Biochemist: Our target is a DUF1697 domain-containing protein from Bacteroidota, possibly just one domain of it, and the binder is a 71-residue minibinder.

Target: MTTYISILRGINVSGHRMIKMEALKKICTDLNFTNVQTYIQSGNIIFQSKMTDSKKISETITKNIAKVFDFDVPVITLTQTELETVINSNPFLNDKSKNPAFLHVTFLSDKPVKQNIEQLRHVDLKNDNFEIVDKAIYLYCPDSYSKSKLTNSLLETKLKVTATTRNWKTTNELFKMTTKL

Starting binder: MSEKLTKQLILIAEEIFLLLKNKKLKELKEKLKEYKKQGYKASDIKEFIEKQFGDKINIAAVLETIEKIWQ

What does the site look like?

Structural biologist: It includes the target's loop from R9 to M18, a stretch from S144 to S153, and a patch around N167 and K169. The binder meets it with its third and fourth helices, the loop between them, and residues near the start of its second helix. All structures and effects here come from computation, not experiment.

Biochemist: With the starting binder as the current lead, what does E50F+D55S do?

Structural biologist: It is predicted to bind worse. Binder E50 hydrogen-bonds to target Y145 and S146, while binder D55 hydrogen-bonds to target N167 and forms a salt bridge with K169. Both carboxylates disappear, but the mutant cannot be placed reliably, and neither mutation can be blamed alone.

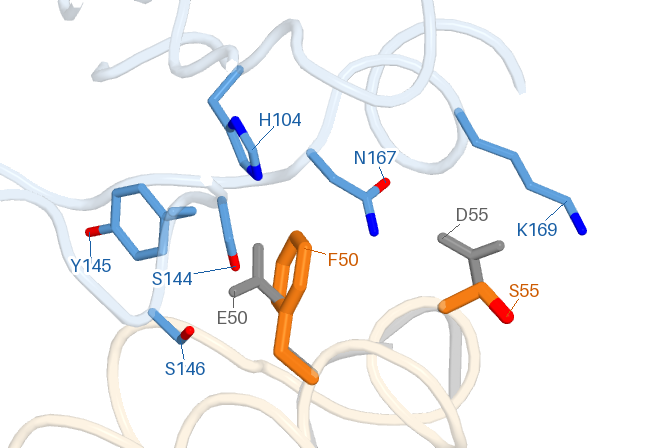
E50F+D55S near target Y145, S146, N167 and K169, with old side chains gray, new ones orange and target residues blue. In every panel, a dashed line is a polar contact in that particular model; the text goes by what most predictions agree on, which may be fewer bonds.

Biochemist: And E50R?

Structural biologist: The predicted effect is negative, and the new contacts are uncertain. E50, in the binder's third helix, bonds to the backbone of target Y145 and S146. Arginine's side chain donates hydrogen bonds rather than accepting them, so it probably cannot take over that role.

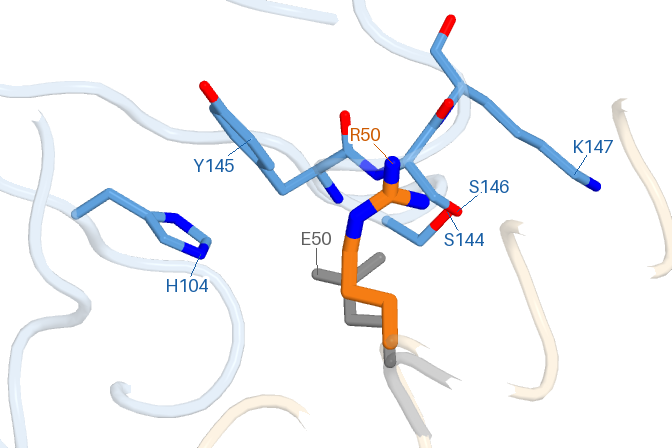
E50R, overlaid on the earlier pose, beside target S144 to K147.

Biochemist: What about L25K+E47I?

Structural biologist: That pair is predicted to diminish binding. Binder L25 rests against target S14 and G15, and binder E47 pairs with target K147. Charging the first position or neutralizing the second could be responsible, but there is no dependable model of this complex.

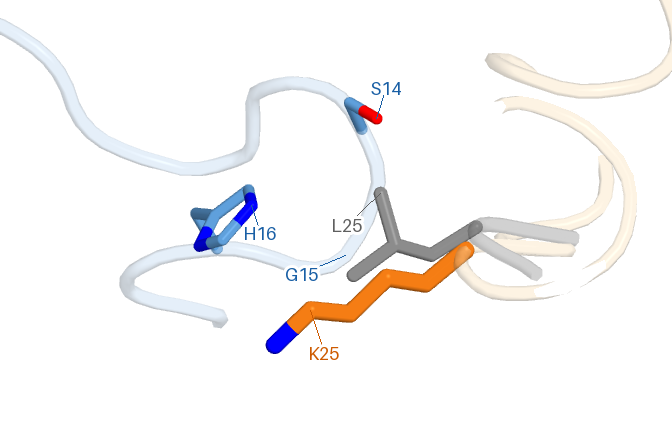
L25K beside target S14, G15 and H16.

Biochemist: How does A61V fare?

Structural biologist: It is predicted to bind worse. A61, in the binder's fourth helix, touches target V13. Branched valine may fit awkwardly against that loop, although its placement is unresolved.

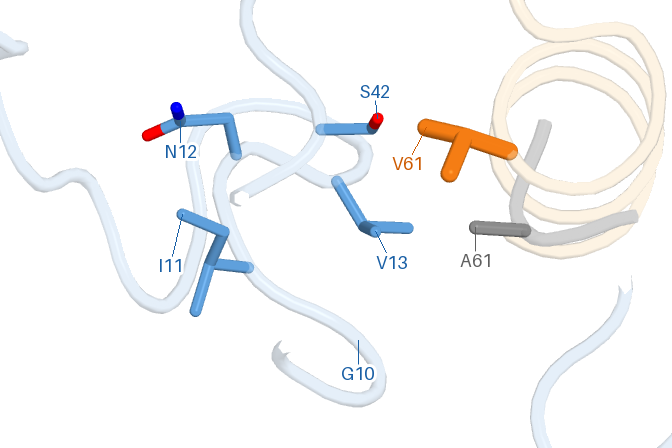
A61V with target G10 to V13 and S42.

Biochemist: And D55G+A61E?

Structural biologist: Predicted binding is about the same, so the current lead stays. Binder G55 gives up the links to target N167 and K169, and neighboring G54 loses its backbone bond to N167. Binder E61 trades contact with target V13 for a salt bridge to R9 and hydrogen bonds to G10 and N152. The gains and losses may cancel.

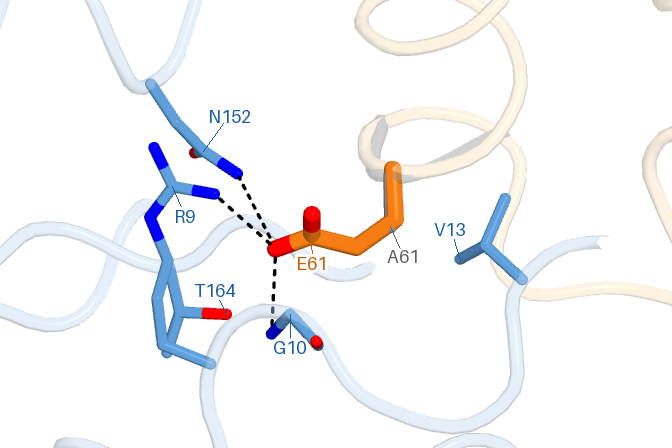
A61E with target R9, G10, V13 and N152.

Biochemist: What happens with L20Q+K56Y?

Structural biologist: The predicted effect is negative. Binder L20 has no consistent target contact, and binder K56 only grazes target I40. With the mutant's position uncertain too, the contacts do not explain this result.

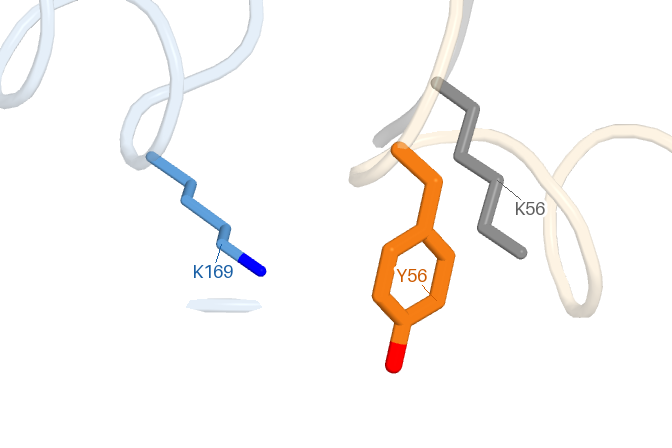
K56Y, overlaid on the earlier pose, near target K169.

Biochemist: What about L25F+L63F?

Structural biologist: It is predicted to bind far better and becomes the current lead. Where binder L25 reaches only target S14 and G15, F25 also covers N12, V13 and M18. Binder F63 keeps leucine's partners, target Y145 and S146. Elsewhere, binder L20 and K46 gain hydrogen bonds, while E47 and E50 lose some packing. A broad ring lying across the target loop is a plausible explanation, though the two mutations are not separated.

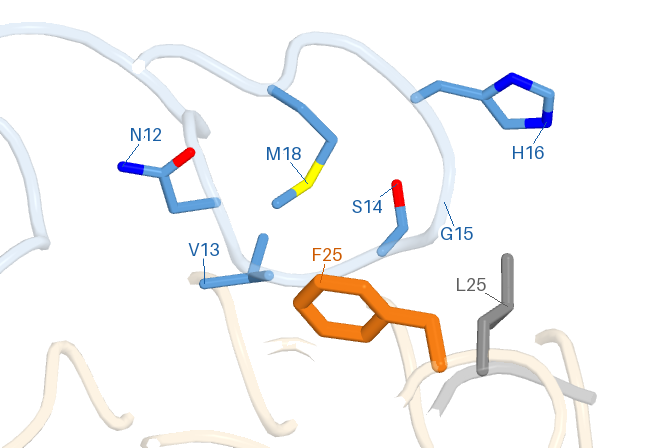
L25F beside target N12 to H16 and M18.

Biochemist: From there, what does F25L+D55E do?

Structural biologist: It is predicted to diminish binding greatly, and no trustworthy arrangement emerges. The binder loses its ring against the target loop, and the acid facing target N167 and K169 grows by one carbon. Either change could matter, since keeping a charge does not guarantee keeping its geometry.

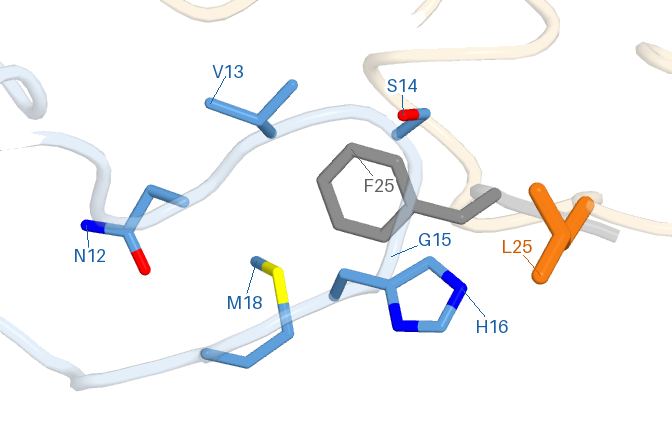
F25L beside target N12 to H16 and M18.

Biochemist: And A61V+F63N?

Structural biologist: This mutant is predicted to bind worse. Binder V61 touches target V13, as alanine does. Binder N63 loses the packing against target Y145 but hydrogen-bonds to S146, and binder F25 slips off target V13. Valine is a reasonable suspect, given its earlier result alone.

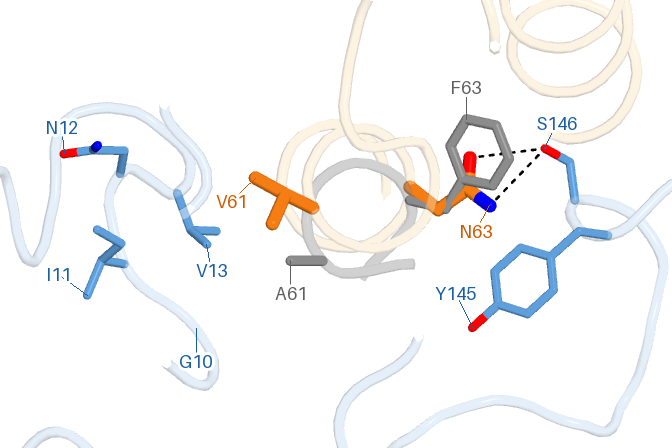
A61V+F63N with target G10 to V13, Y145 and S146.

Biochemist: What does I69F do?

Structural biologist: The predicted effect is neutral, and it is not kept. I69, late in the binder's fourth helix, makes no lasting contact, and phenylalanine merely brushes target S14. The position seems peripheral.

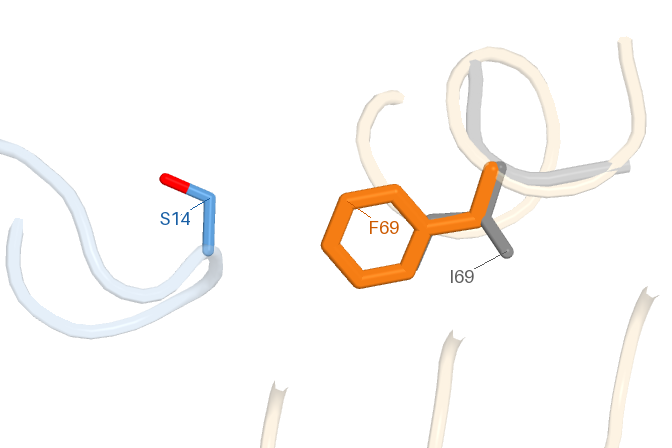
I69F near target S14.

Biochemist: How about K56A?

Structural biologist: It is predicted to diminish binding. Lysine and alanine both scarcely reach target I40, so direct contact offers no explanation. However, binder A60 loses contact with target T165, and binder T65 with target V13 and S14. This loop residue may help position the fourth helix.

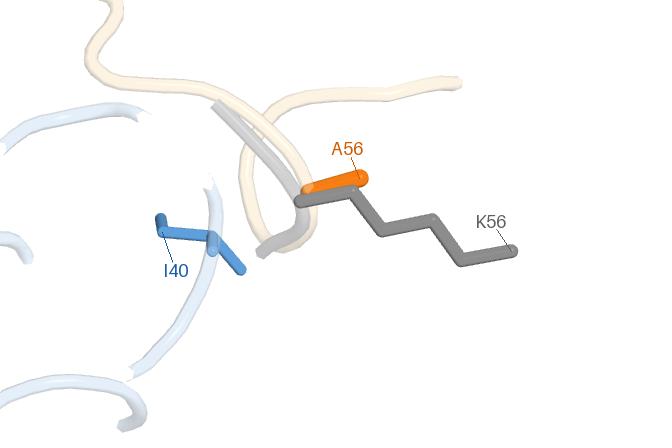
K56A near target I40.

Biochemist: And D55H+A60L?

Structural biologist: The predicted effect is strongly negative, with no reliable geometry for the mutant. Histidine is unlikely to replace binder D55's salt bridge to target K169, and leucine may sit poorly where binder A60 meets target Y145 and T165. Their shares of the loss are unknown.

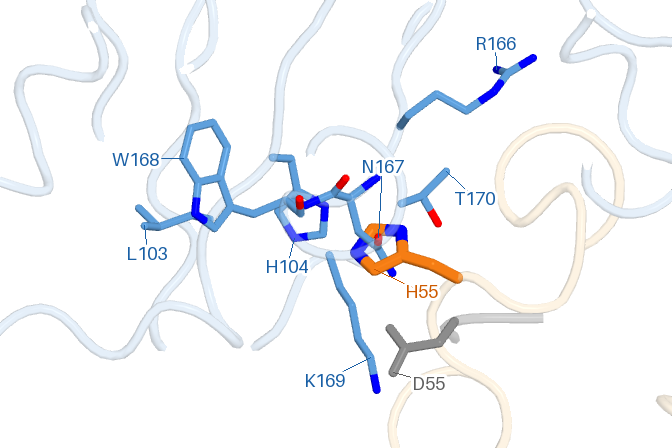
D55H, overlaid on the earlier pose, near target H104, N167 and K169.

Biochemist: What about A61D?

Structural biologist: It is predicted to boost binding and joins the current lead. Binder D61 keeps alanine's contact with target V13, adding a salt bridge to R9 and hydrogen bonds to N152 and the backbone of G10. An acid appears to suit this polar spot beside an arginine, which fits the similar contacts that glutamate makes there.

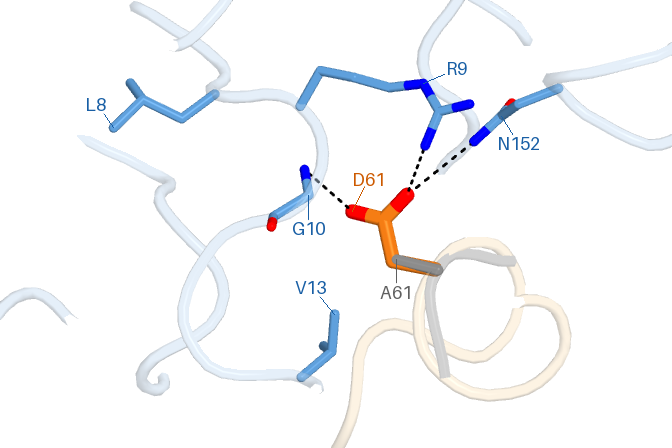
A61D with target R9, G10, V13 and N152.

Biochemist: How does F63V+E64S fare?

Structural biologist: It is predicted to bind worse. Binder V63 still touches target S146 but no longer reaches Y145. Binder S64 loses glutamate's salt bridge to target R9 and its hydrogen bonds to S153. Binder D61 also loses its bonds to target R9 and N152, suggesting that the disturbance spreads through the polar network.

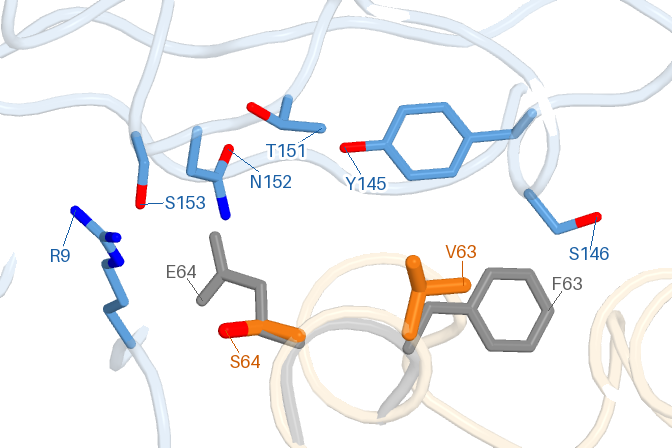
F63V+E64S with target R9, Y145, S146, N152 and S153.

Biochemist: And A60Y+F63N?

Structural biologist: The predicted effect is positive, making this the current lead. Binder A60 touches only target Y145 and T165, whereas Y60 also lies against H104, R166 and N167, hydrogen-bonding to H104 and the N167 backbone. Binder N63 exchanges aromatic packing for a hydrogen bond to target S146. Some contacts go, including binder D61's bond to target N152. Since F63N also occurs in a losing mutant, the credit stays with the pair.

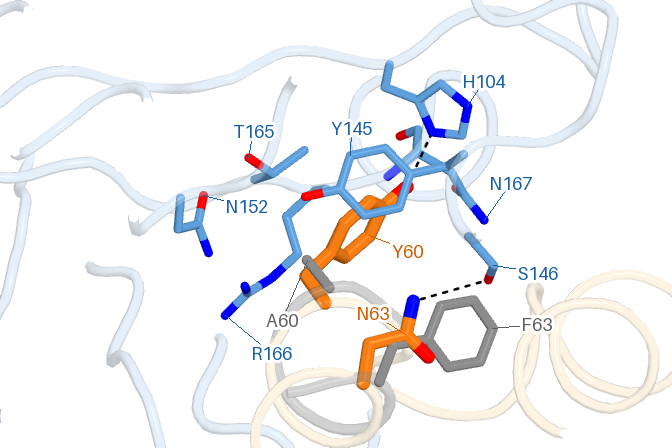
A60Y+F63N with target H104, Y145, S146 and T165 to N167.

Biochemist: What does Y60S do?

Structural biologist: Predicted binding is essentially unchanged, so tyrosine stays. Binder S60 loses most of the ring's contacts, but still touches target Y145 and hydrogen-bonds to N152 and the T165 backbone. Bulk is apparently dispensable here, perhaps because a small hydroxyl side chain finds partners of its own.

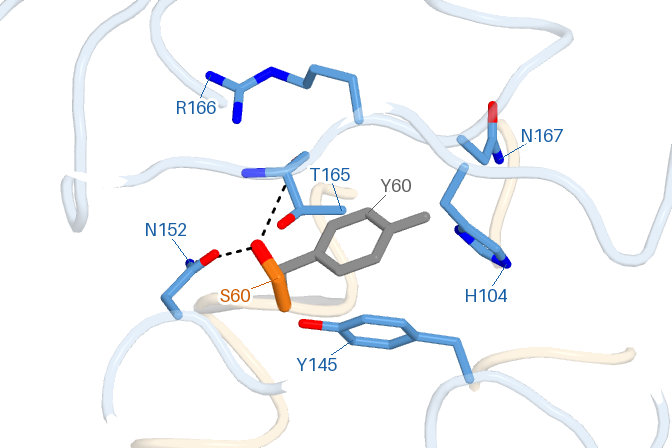
Y60S with target H104, Y145, N152 and T165.

Biochemist: What about F25H+E50N?

Structural biologist: That mutant is predicted to bind far worse. Binder H25 gains hydrogen bonds to the backbone of target S14 and G15 but loses the packing against N12 and V13. Binder N50 only skims target Y145, without glutamate's hydrogen bonds to Y145 and S146. The new polar contacts seem insufficient to repay those losses.

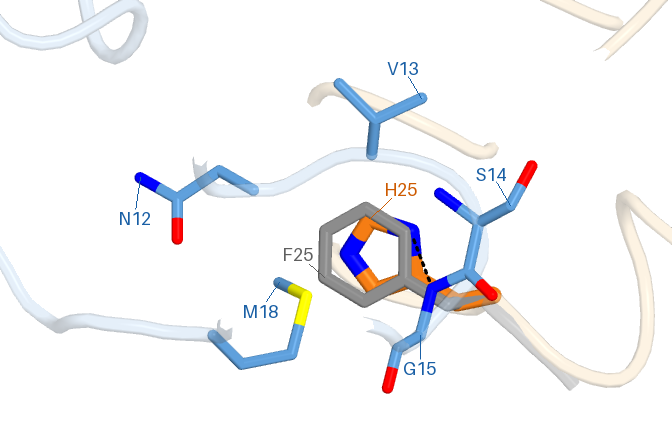
F25H beside target N12 to G15 and M18.

Biochemist: And K56D+E64K?

Structural biologist: These charge reversals are predicted to diminish binding sharply. Binder E64 pairs with target R9, which lysine would probably repel. Binder K56 hardly contacts target I40, yet replacing it with alanine is already unfavorable. Both could contribute, though the mutant's placement is too uncertain to tell.

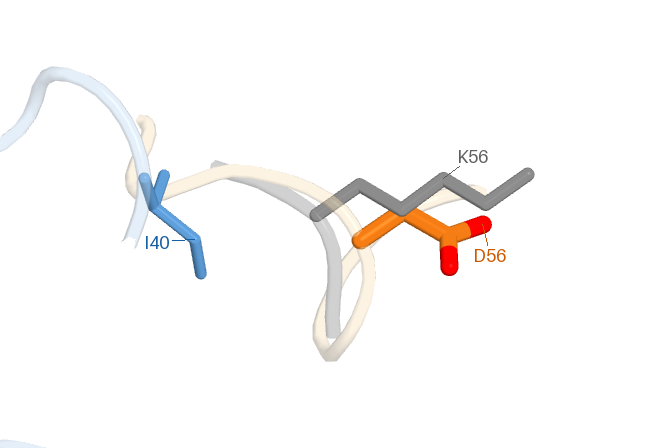
K56D, overlaid on the earlier pose, near target I40.

Biochemist: Which design comes out best overall?

Structural biologist: The current lead, carrying L25F+A60Y+A61D+L63N relative to the start. It is predicted to bind far better than the starting binder, and its interface is modelled with confidence.

Final binder: MSEKLTKQLILIAEEIFLLLKNKKFKELKEKLKEYKKQGYKASDIKEFIEKQFGDKINIYDVNETIEKIWQ

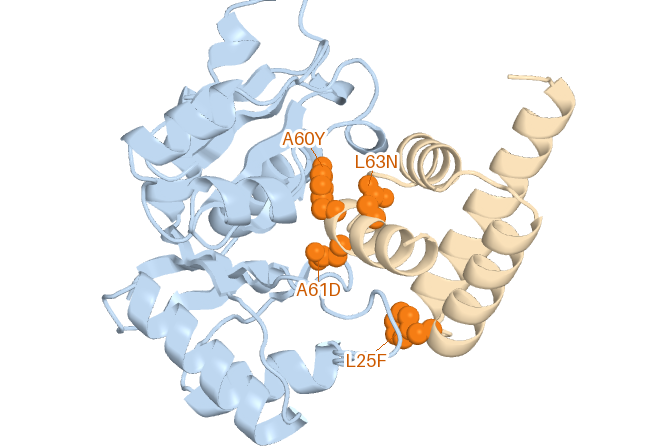
The whole final complex, with the target pale blue, the binder pale orange and side chains that differ from the start as orange spheres.

Biochemist: So what does this target want from a binder?

Structural biologist: The predictions favor a nonpolar ring at binder position 25, spread over the target loop from N12 to M18, together with well-placed acids. Binder E50 bonds to the backbone of target Y145 and S146, binder D55 meets target N167 and K169, and binder D61 and E64 gather around target R9. At binder position 60, tyrosine and serine serve about equally when paired with N63, which hydrogen-bonds to target S146. Binder K56 is worth keeping despite its faint contact.

The predictions argue against arginine at binder position 50, alanine at 56 and valine at 61. With less certainty, because those mutations come in pairs, they also discourage polar residues at 25 and replacing the binder's D55 or E64.